User: The target is a bacterial type II toxin-antitoxin mRNA interferase toxin of the RelE/StbE family.

Target sequence: MKIDFDRTFNKAYKKRIFQNAKLVANTRNKIALFKENRYHPLLNDHALEGKLSHLRAFSVTGDFRIVYYPVSEDHVLFLDIGTHNQVY

Starting minibinder: SFKEKLEKQLERAIKIREEKNIDVDVAVAKEDGELLYSQKSDGYSEDFNVNEEPDFAIIMVENLDTGDSYFEDVEGKDLIPFLKELIKELKQ

Predicted starting complex, target first:
């Protein structure tokens, strides 16, 4: 699976994740799990609703999630990372 | 030692911030999230156990002029070679 990181994802990651080593490790582990099996139950991968229905999200830890666009079956674009209120 | 090699590259990263207005920040950790070392290119650092070999590192690169940023996830064993090449490229 090819994962691209949008500029907006990188900004959110630096602002919200990079300063906390536990969040860094959790994010790294969940991205690895997502690459191995995006439908793993722990990820709770799901389509977003309404205007964002072309996007999907999966859980990182606690209230943190990654929002992504499925470009194709084997190619995704990460758009945002943060808590529910930060990404929606 | 790993610590000495890392510190050498981080000194180069501080110069990159001064000369090119680019931040190269590094965090080295164990897979369970134990932080072994964190360095910011503005000279701030936190270290707890730099002599222990890390499992991985995250490198954040930001161009302070444009605001563009990206990160790289590298295995601990690859960190020093990766930083050497990254910093070499950024100096050009």
């Amino acid at each position: 699976m090819k994962i691209d990181f949008d500029r907006t994802f990188n900004k959110a990651y630096k602002k919200r994740i990079f300063q906390n080593a536990k969040l860094v490790a959790n994010t790294r582990n969940k991205i690895a799990l997502f690459k191995e099996n995006r439908y793993h139950p722990l990820l709770n991968d799901h389509a977003l609703e309404g205007k964002l229905s072309h996007l999907r999200a999966f859980s990182v830890t606690g209230d943190f999630r990654i929002v992504y666009y499925p470009v194709s079956e084997d190619h995704v674009l990460f758009l945002d990372i943060g808590t529910h209120n930060q990404v929606y | 030692s790993f610590k000495e090699k890392l510190e050498k590259q981080l000194e180069r990263a501080i110069k990159i911030r001064e000369e090119k207005n680019i931040d190269v920040d590094v965090a080295v950790a164990k897979e369970d999230g134990e932080l072994l070392y964190s360095q910011k290119s503005d000279g701030y650092s936190e270290d707890f156990n730099v002599n222990e070999e890390p499992d991985f590192a995250i490198i954040m690169v930001e161009n302070l002029d444009t605001g563009d940023s990206y990160f790289e996830d590298v295995e601990g064993k690859d960190l020093i070679p990766f930083l050497k090449e990254l910093i070499k490229e950024l100096k050009q």

Every structure and binding outcome here is a computed prediction, not a measurement.

Is swapping S38K and Y70M into the binder likely to hurt the interaction?

Advisor: No, it is predicted to help, so this mutant becomes the reference that further swaps build on. Binder S38, on strand 2, has no lasting contact, whereas the longer lysine lies against target F18 and hydrogen-bonds to the target's Q19 backbone. Binder position 70 only grazes target N10 either way. K38 looks the likelier contributor, though the swaps are not separated.

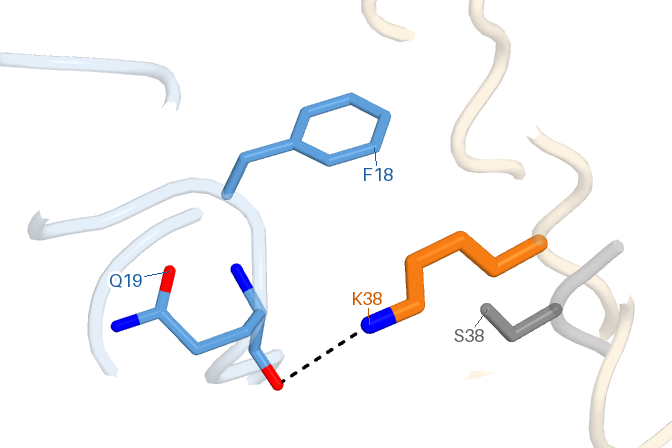
S38K is shown with the old side chain in gray, the new one in orange, and target F18 and Q19 in blue. Each close-up shows one of several predicted models, with close polar atoms joined by dashes; some don't hold up in repeat predictions, and the text doesn't count them.

User: Do D23N, D32P and D73S strengthen the binder's hold?

Advisor: No, predicted binding gets far weaker. In the reference, binder D23 and D73 form salt bridges with target K14 and R28, which neutral replacements cannot keep. Proline may also strain the binder's loop at 32. The mutant cannot be placed reliably, so these reasons are inferences.

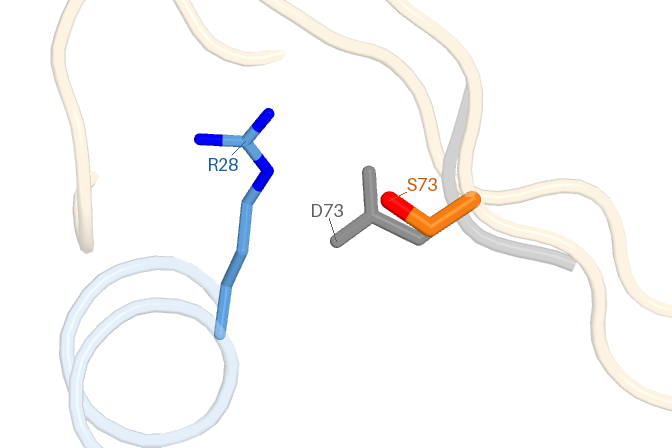
D73S is overlaid on the reference pose beside target R28.

User: How does the K38M, M60E mutant stack up against the reference?

Advisor: Far behind in predicted binding, with no dependable bound structure. Binder M60, on strand 3, nestles among target N10, Y13, K14 and F18, and burying a charge beside those rings is probably costly. Methionine at binder position 38 also cannot supply lysine's hydrogen bond.

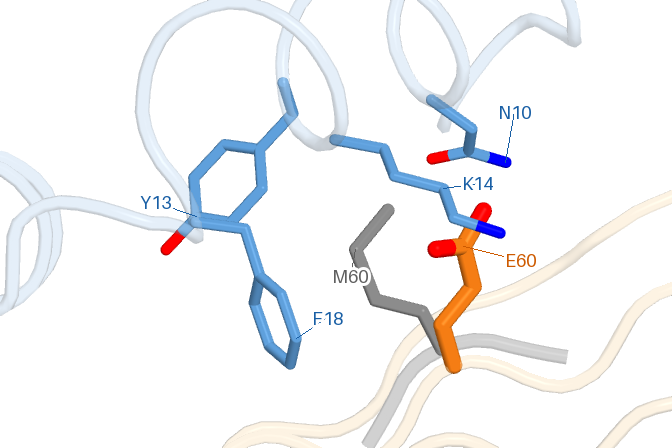
M60E appears with target N10, Y13, K14 and F18.

User: Are A27W and I58N tolerated without loss of affinity?

Advisor: No, computed affinity falls sharply, and the binding arrangement becomes uncertain. Binder A27 on strand 1 touches target F18, and binder I58 on strand 3 touches target Y13. Tryptophan may be too bulky here, while asparagine would put a polar group against an aromatic surface.

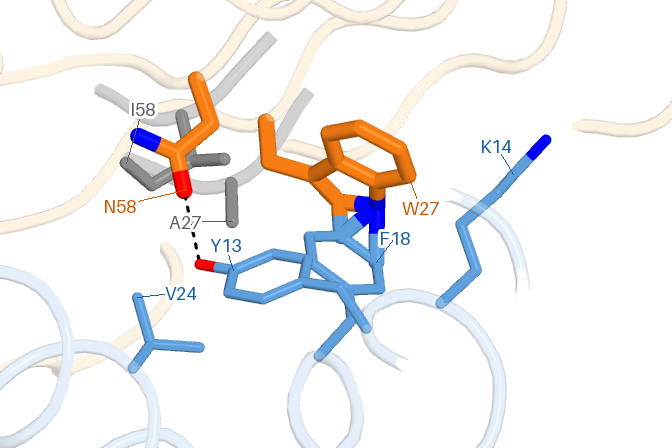
A27W and I58N appear with target Y13, K14, F18 and V24.

User: Classify the effect of K38S, K40E and D73I on affinity: enhancing, neutral or detrimental?

Advisor: Predicted to be about neutral, so the reference stays. Binder position 38 lets go of target F18 and Q19, while the binder's new loop glutamate, E40, hydrogen-bonds to that glutamine. On strand 4, D73I trades a salt bridge for nonpolar contact with target I31, still touching target R28. Gains and losses plausibly cancel.

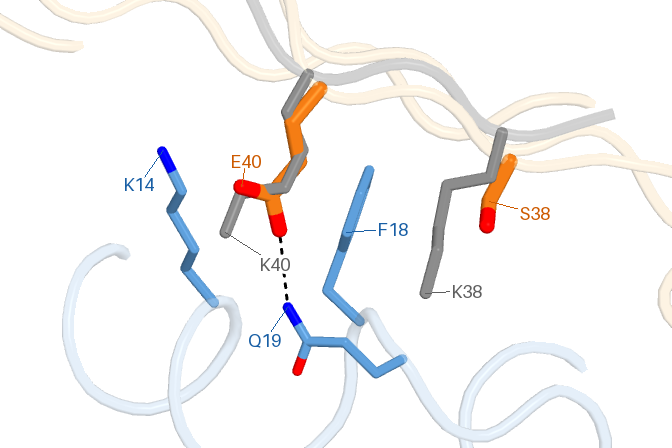
K40E and K38S appear with target K14, F18 and Q19.

User: Are D23A and F56Y likely to hurt the interaction?

Advisor: Yes, they are expected to hurt it badly. Binder F56, on strand 3, rests against V24, A25 and R28 of a target helix, but tyrosine keeps only R28. Its hydroxyl may suit that nonpolar patch poorly. D23A also removes a salt bridge to target K14, although binder E62 forms one instead.

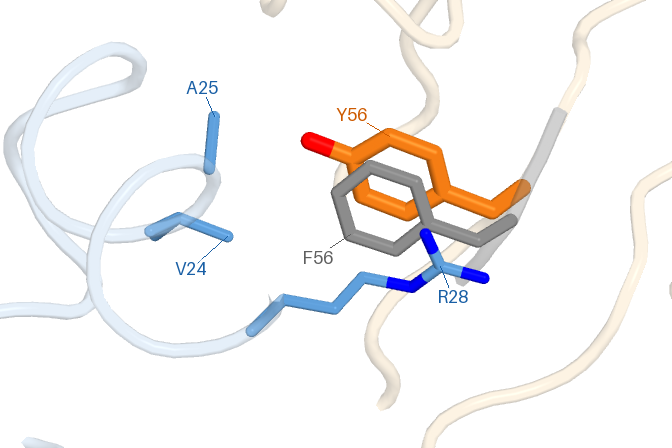
F56Y appears with target V24, A25 and R28.

User: Do D23G, L35M and F56Q tighten the binder's grip?

Advisor: No, modelled binding is much weaker, and no trustworthy complex emerges. Glutamine replaces the ring facing the target helix, glycine cannot pair with target K14, and L35M alters a loop residue touching target A21. Any of these could contribute.

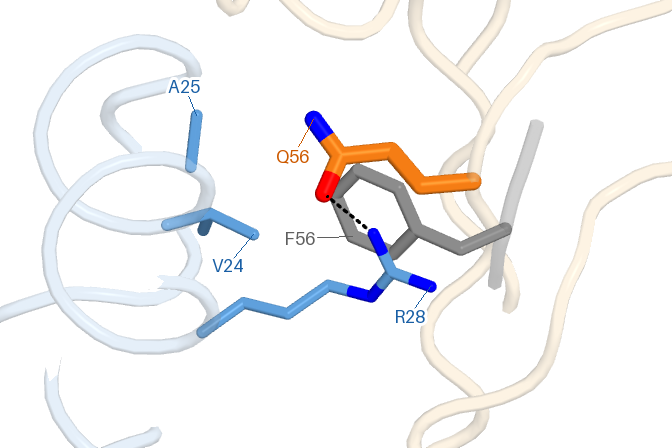
F56Q appears with target V24, A25 and R28.

User: How does the K38S, S69Q, M70Y mutant compare with the reference?

Advisor: It is predicted to fall behind. Binder Q69, on strand 4, still hydrogen-bonds to target N10, now through its backbone, and also reaches target K11. However, binder K38's contacts disappear, and binder E62 replaces D23 opposite target K14. The glutamine apparently cannot make up for undoing the first mutant's swaps.

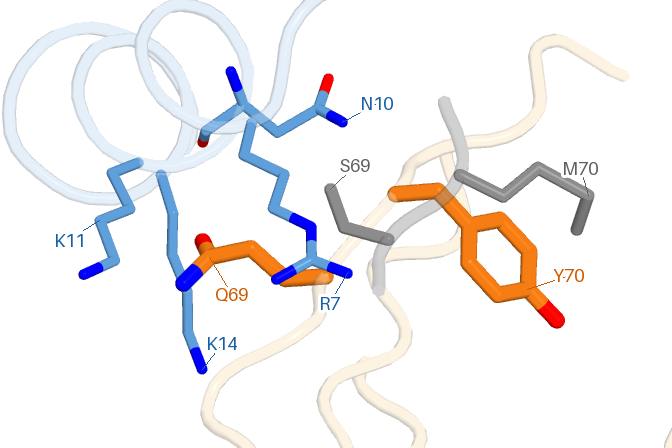
S69Q and M70Y appear with target R7, N10, K11 and K14.

User: Can the binder take F56Y and M60F without losing affinity?

Advisor: No, a large loss is predicted. Binder Y56 again gives up target V24 and A25. Binder F60 keeps target N10 and K14 but loses Y13 and F18, suggesting that a rigid ring fits these aromatics less well than methionine does.

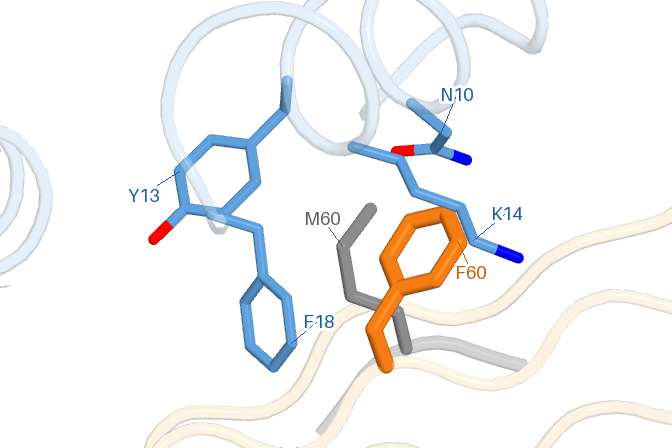
M60F appears with target N10, Y13, K14 and F18.

User: Is the combination A27V, F56D and G67W enhancing, neutral or detrimental?

Advisor: Strongly detrimental in the prediction, which leaves the binder's placement unresolved. F56D would bring a charge to target V24 and A25, and G67W adds bulk where glycine only skims target R7. The effect of A27V, beside target F18, cannot be separated from theirs.

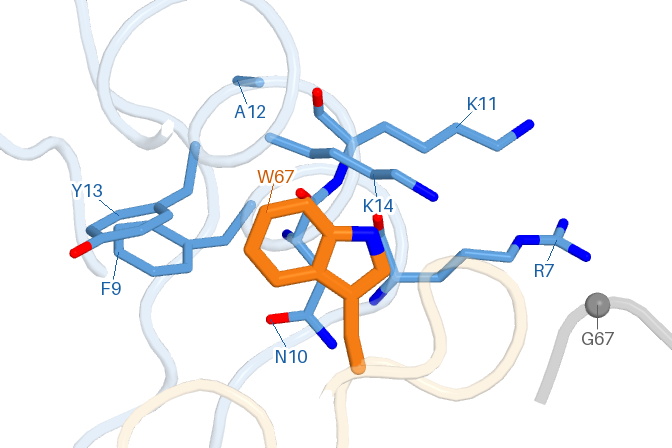
G67W is overlaid on the reference pose with target R7, F9, N10, K11, A12, Y13 and K14.

User: Are A27V, K40E and D73I likely to harm the interaction?

Advisor: No, they are predicted to help, and this mutant becomes the reference. Binder V27 offers target F18 more nonpolar surface than alanine does. Where binder K40 only brushes the target, E40 leans on target F18 and hydrogen-bonds to Q19. Binder I73 meets target I31 instead of R28, and the backbone of binder E31 gains a hydrogen bond to target N29.

The earlier neutral mutant also has K40E and D73I, so the advantage over it presumably comes from adding V27, keeping K38, or both.

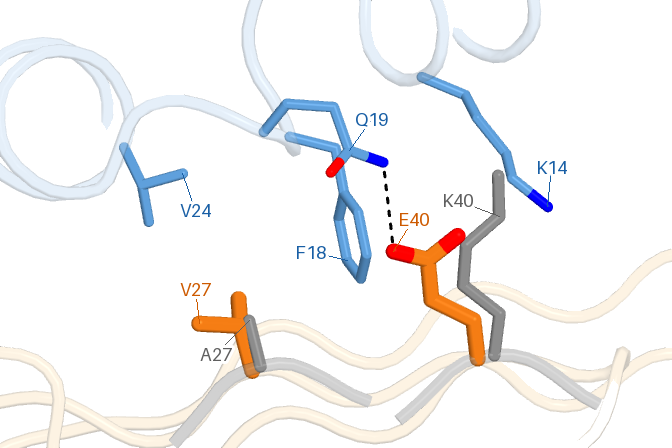
K40E and A27V appear with target K14, F18, Q19 and V24.

User: Do E31Q and F71W strengthen binding?

Advisor: No, it is predicted to weaken greatly, with no reliable docking. Binder F71, on strand 4, sits among target F5, F9 and Y13, an aromatic cluster that may lack room for tryptophan. E31Q also removes the charge behind a salt bridge to target R28.

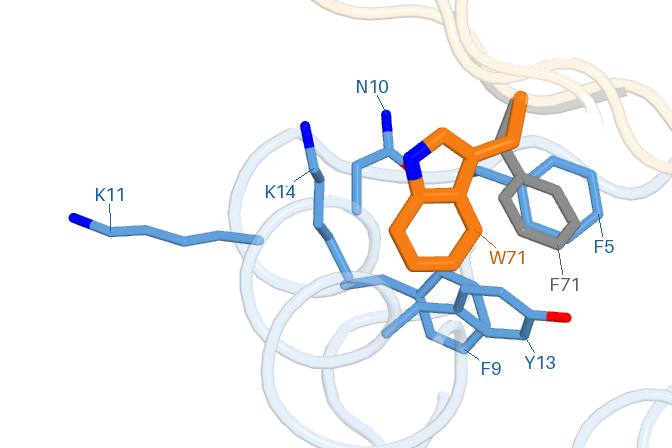
F71W is overlaid on the reference pose with target F5, F9, N10, K11, Y13 and K14.

User: Where does the G33Y, F71S mutant stand against the reference?

Advisor: Far behind on computed binding, and its bound position is unclear. Serine is probably too small and polar to replace binder F71 in the aromatic cluster. G33Y may also crowd a binder loop that passes close to target A21, K22 and A25.

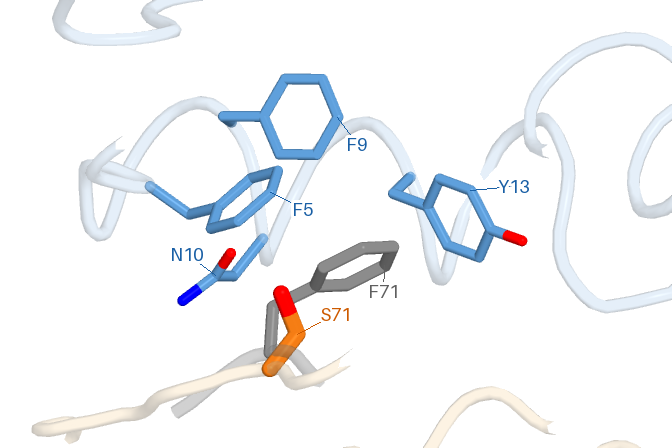
F71S is overlaid on the reference pose with target F5, F9, N10 and Y13.

User: Are V26L, E40G and F56Y tolerated with affinity intact?

Advisor: No, predicted affinity drops steeply. Binder G40 loses glutamate's contacts with target F18 and Q19, and binder Y56 again touches only target R28. Polar links to target R7 and N29 also vanish. Binder position 26 hardly reaches target F18 with either side chain.

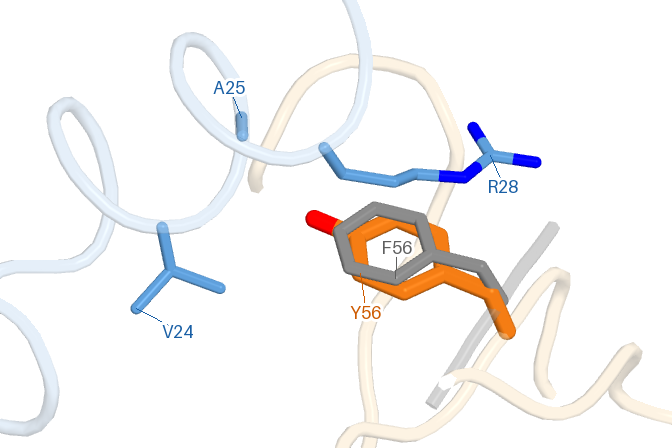
F56Y is drawn beside target V24, A25 and R28.

User: How would you classify I14E, Q39Y and M60I: enhancing, neutral or detrimental?

Advisor: Enhancing, by prediction, making this mutant the reference. Binder I60 keeps methionine's contacts with target Y13, K14 and F18, while binder F71 takes over against target N10. Binder position 14, in helix 1, makes no stable contact, position 39 still only grazes target F18, and binder D68 loses its salt bridge to target R7. Compact, nonpolar isoleucine may fit better, but the contacts do not clearly explain the gain.

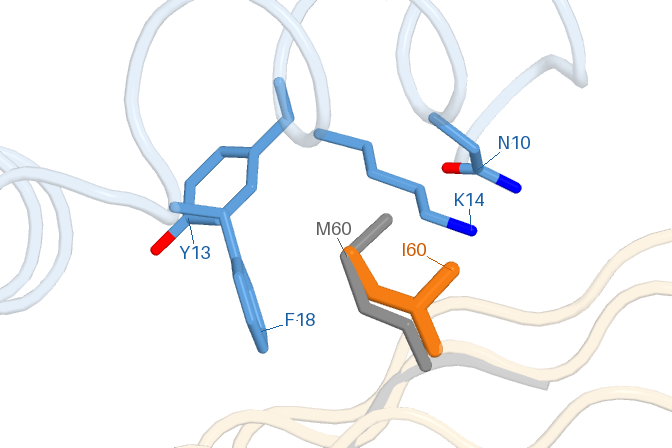
M60I appears with target N10, Y13, K14 and F18.

User: Are D32N and F56Y likely to hurt binding?

Advisor: Yes, weaker binding is expected. Binder N32 lacks the backbone hydrogen bond that D32 makes to target K22, and binder Y56 once more loses target V24 and A25. Binder V27 also parts from target V24. F56Y never appears alone, but its recurring loss of contact suggests that the hydroxyl is a liability.

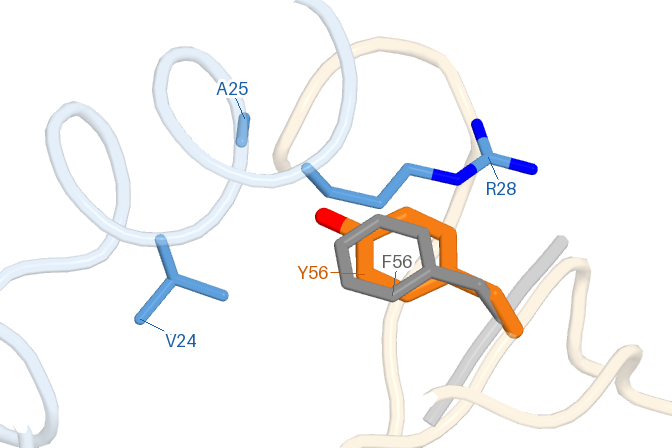
F56Y is shown with target V24, A25 and R28.

User: Do I60R, F71T and E75D strengthen the hold on the target?

Advisor: No, the computed hold is far weaker, with no convincing bound model. I60R would place a charge by target Y13 and F18, and F71T takes the ring out of the aromatic cluster. E75D shortens a side chain that forms a salt bridge with target R28. Each is a plausible cost.

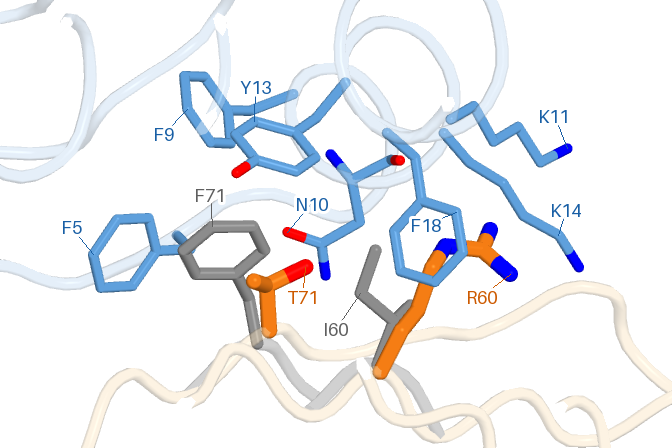
I60R and F71T are overlaid on the reference pose with target F5, F9, N10, K11, Y13, K14 and F18.

User: Which design comes out best, and what does this target want from a binder?

Advisor: The best carries I14E, A27V, S38K, Q39Y, K40E, M60I, Y70M and D73I. It is predicted to bind far better than the start, and its interface is modelled with confidence.

Final sequence: SFKEKLEKQLERAEKIREEKNIDVDVVVAKEDGELLYKYESDGYSEDFNVNEEPDFAIIIVENLDTGDSMFEIVEGKDLIPFLKELIKELKQ

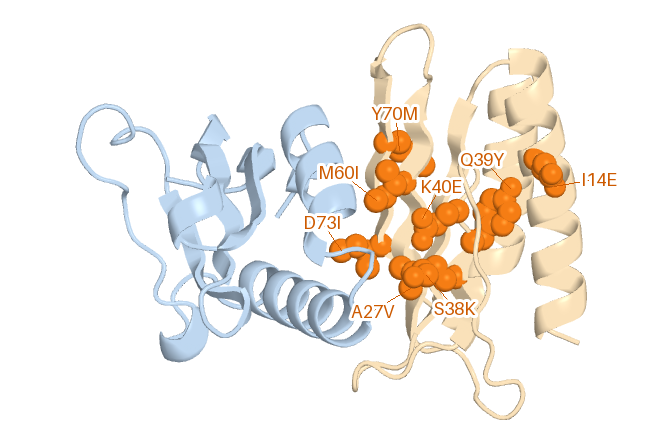
The whole final complex shows the target in pale blue and the binder in pale orange, with side chains that differ from the start as orange spheres.

The predictions favor a closely fitted nonpolar face on the binder's strands. Binder F71 sits against target F5, F9 and Y13, and binder F56 against target V24, A25 and R28. Branched aliphatic side chains complete that face: binder V27, I58 and I60 together cover target Y13, F18 and V24, while binder I73 meets target I31.

Around the rim, the predictions favor long polar side chains at binder positions 38 and 40, where lysine and glutamate both touch target F18 and hydrogen-bond to Q19. Acidic residues suit the target's positive charges, with binder D25 pairing with target K14, and binder E31 and E75 with target R28.

Because the swaps come in groups, the cautions for individual binder positions are inferences. The predictions favor keeping the rim's polar contacts and avoiding tyrosine, glutamine or aspartate at 56, a charge or phenylalanine at 60, asparagine at 58, small polar residues or tryptophan at 71, and bulky aromatics at 27, 33 and 67.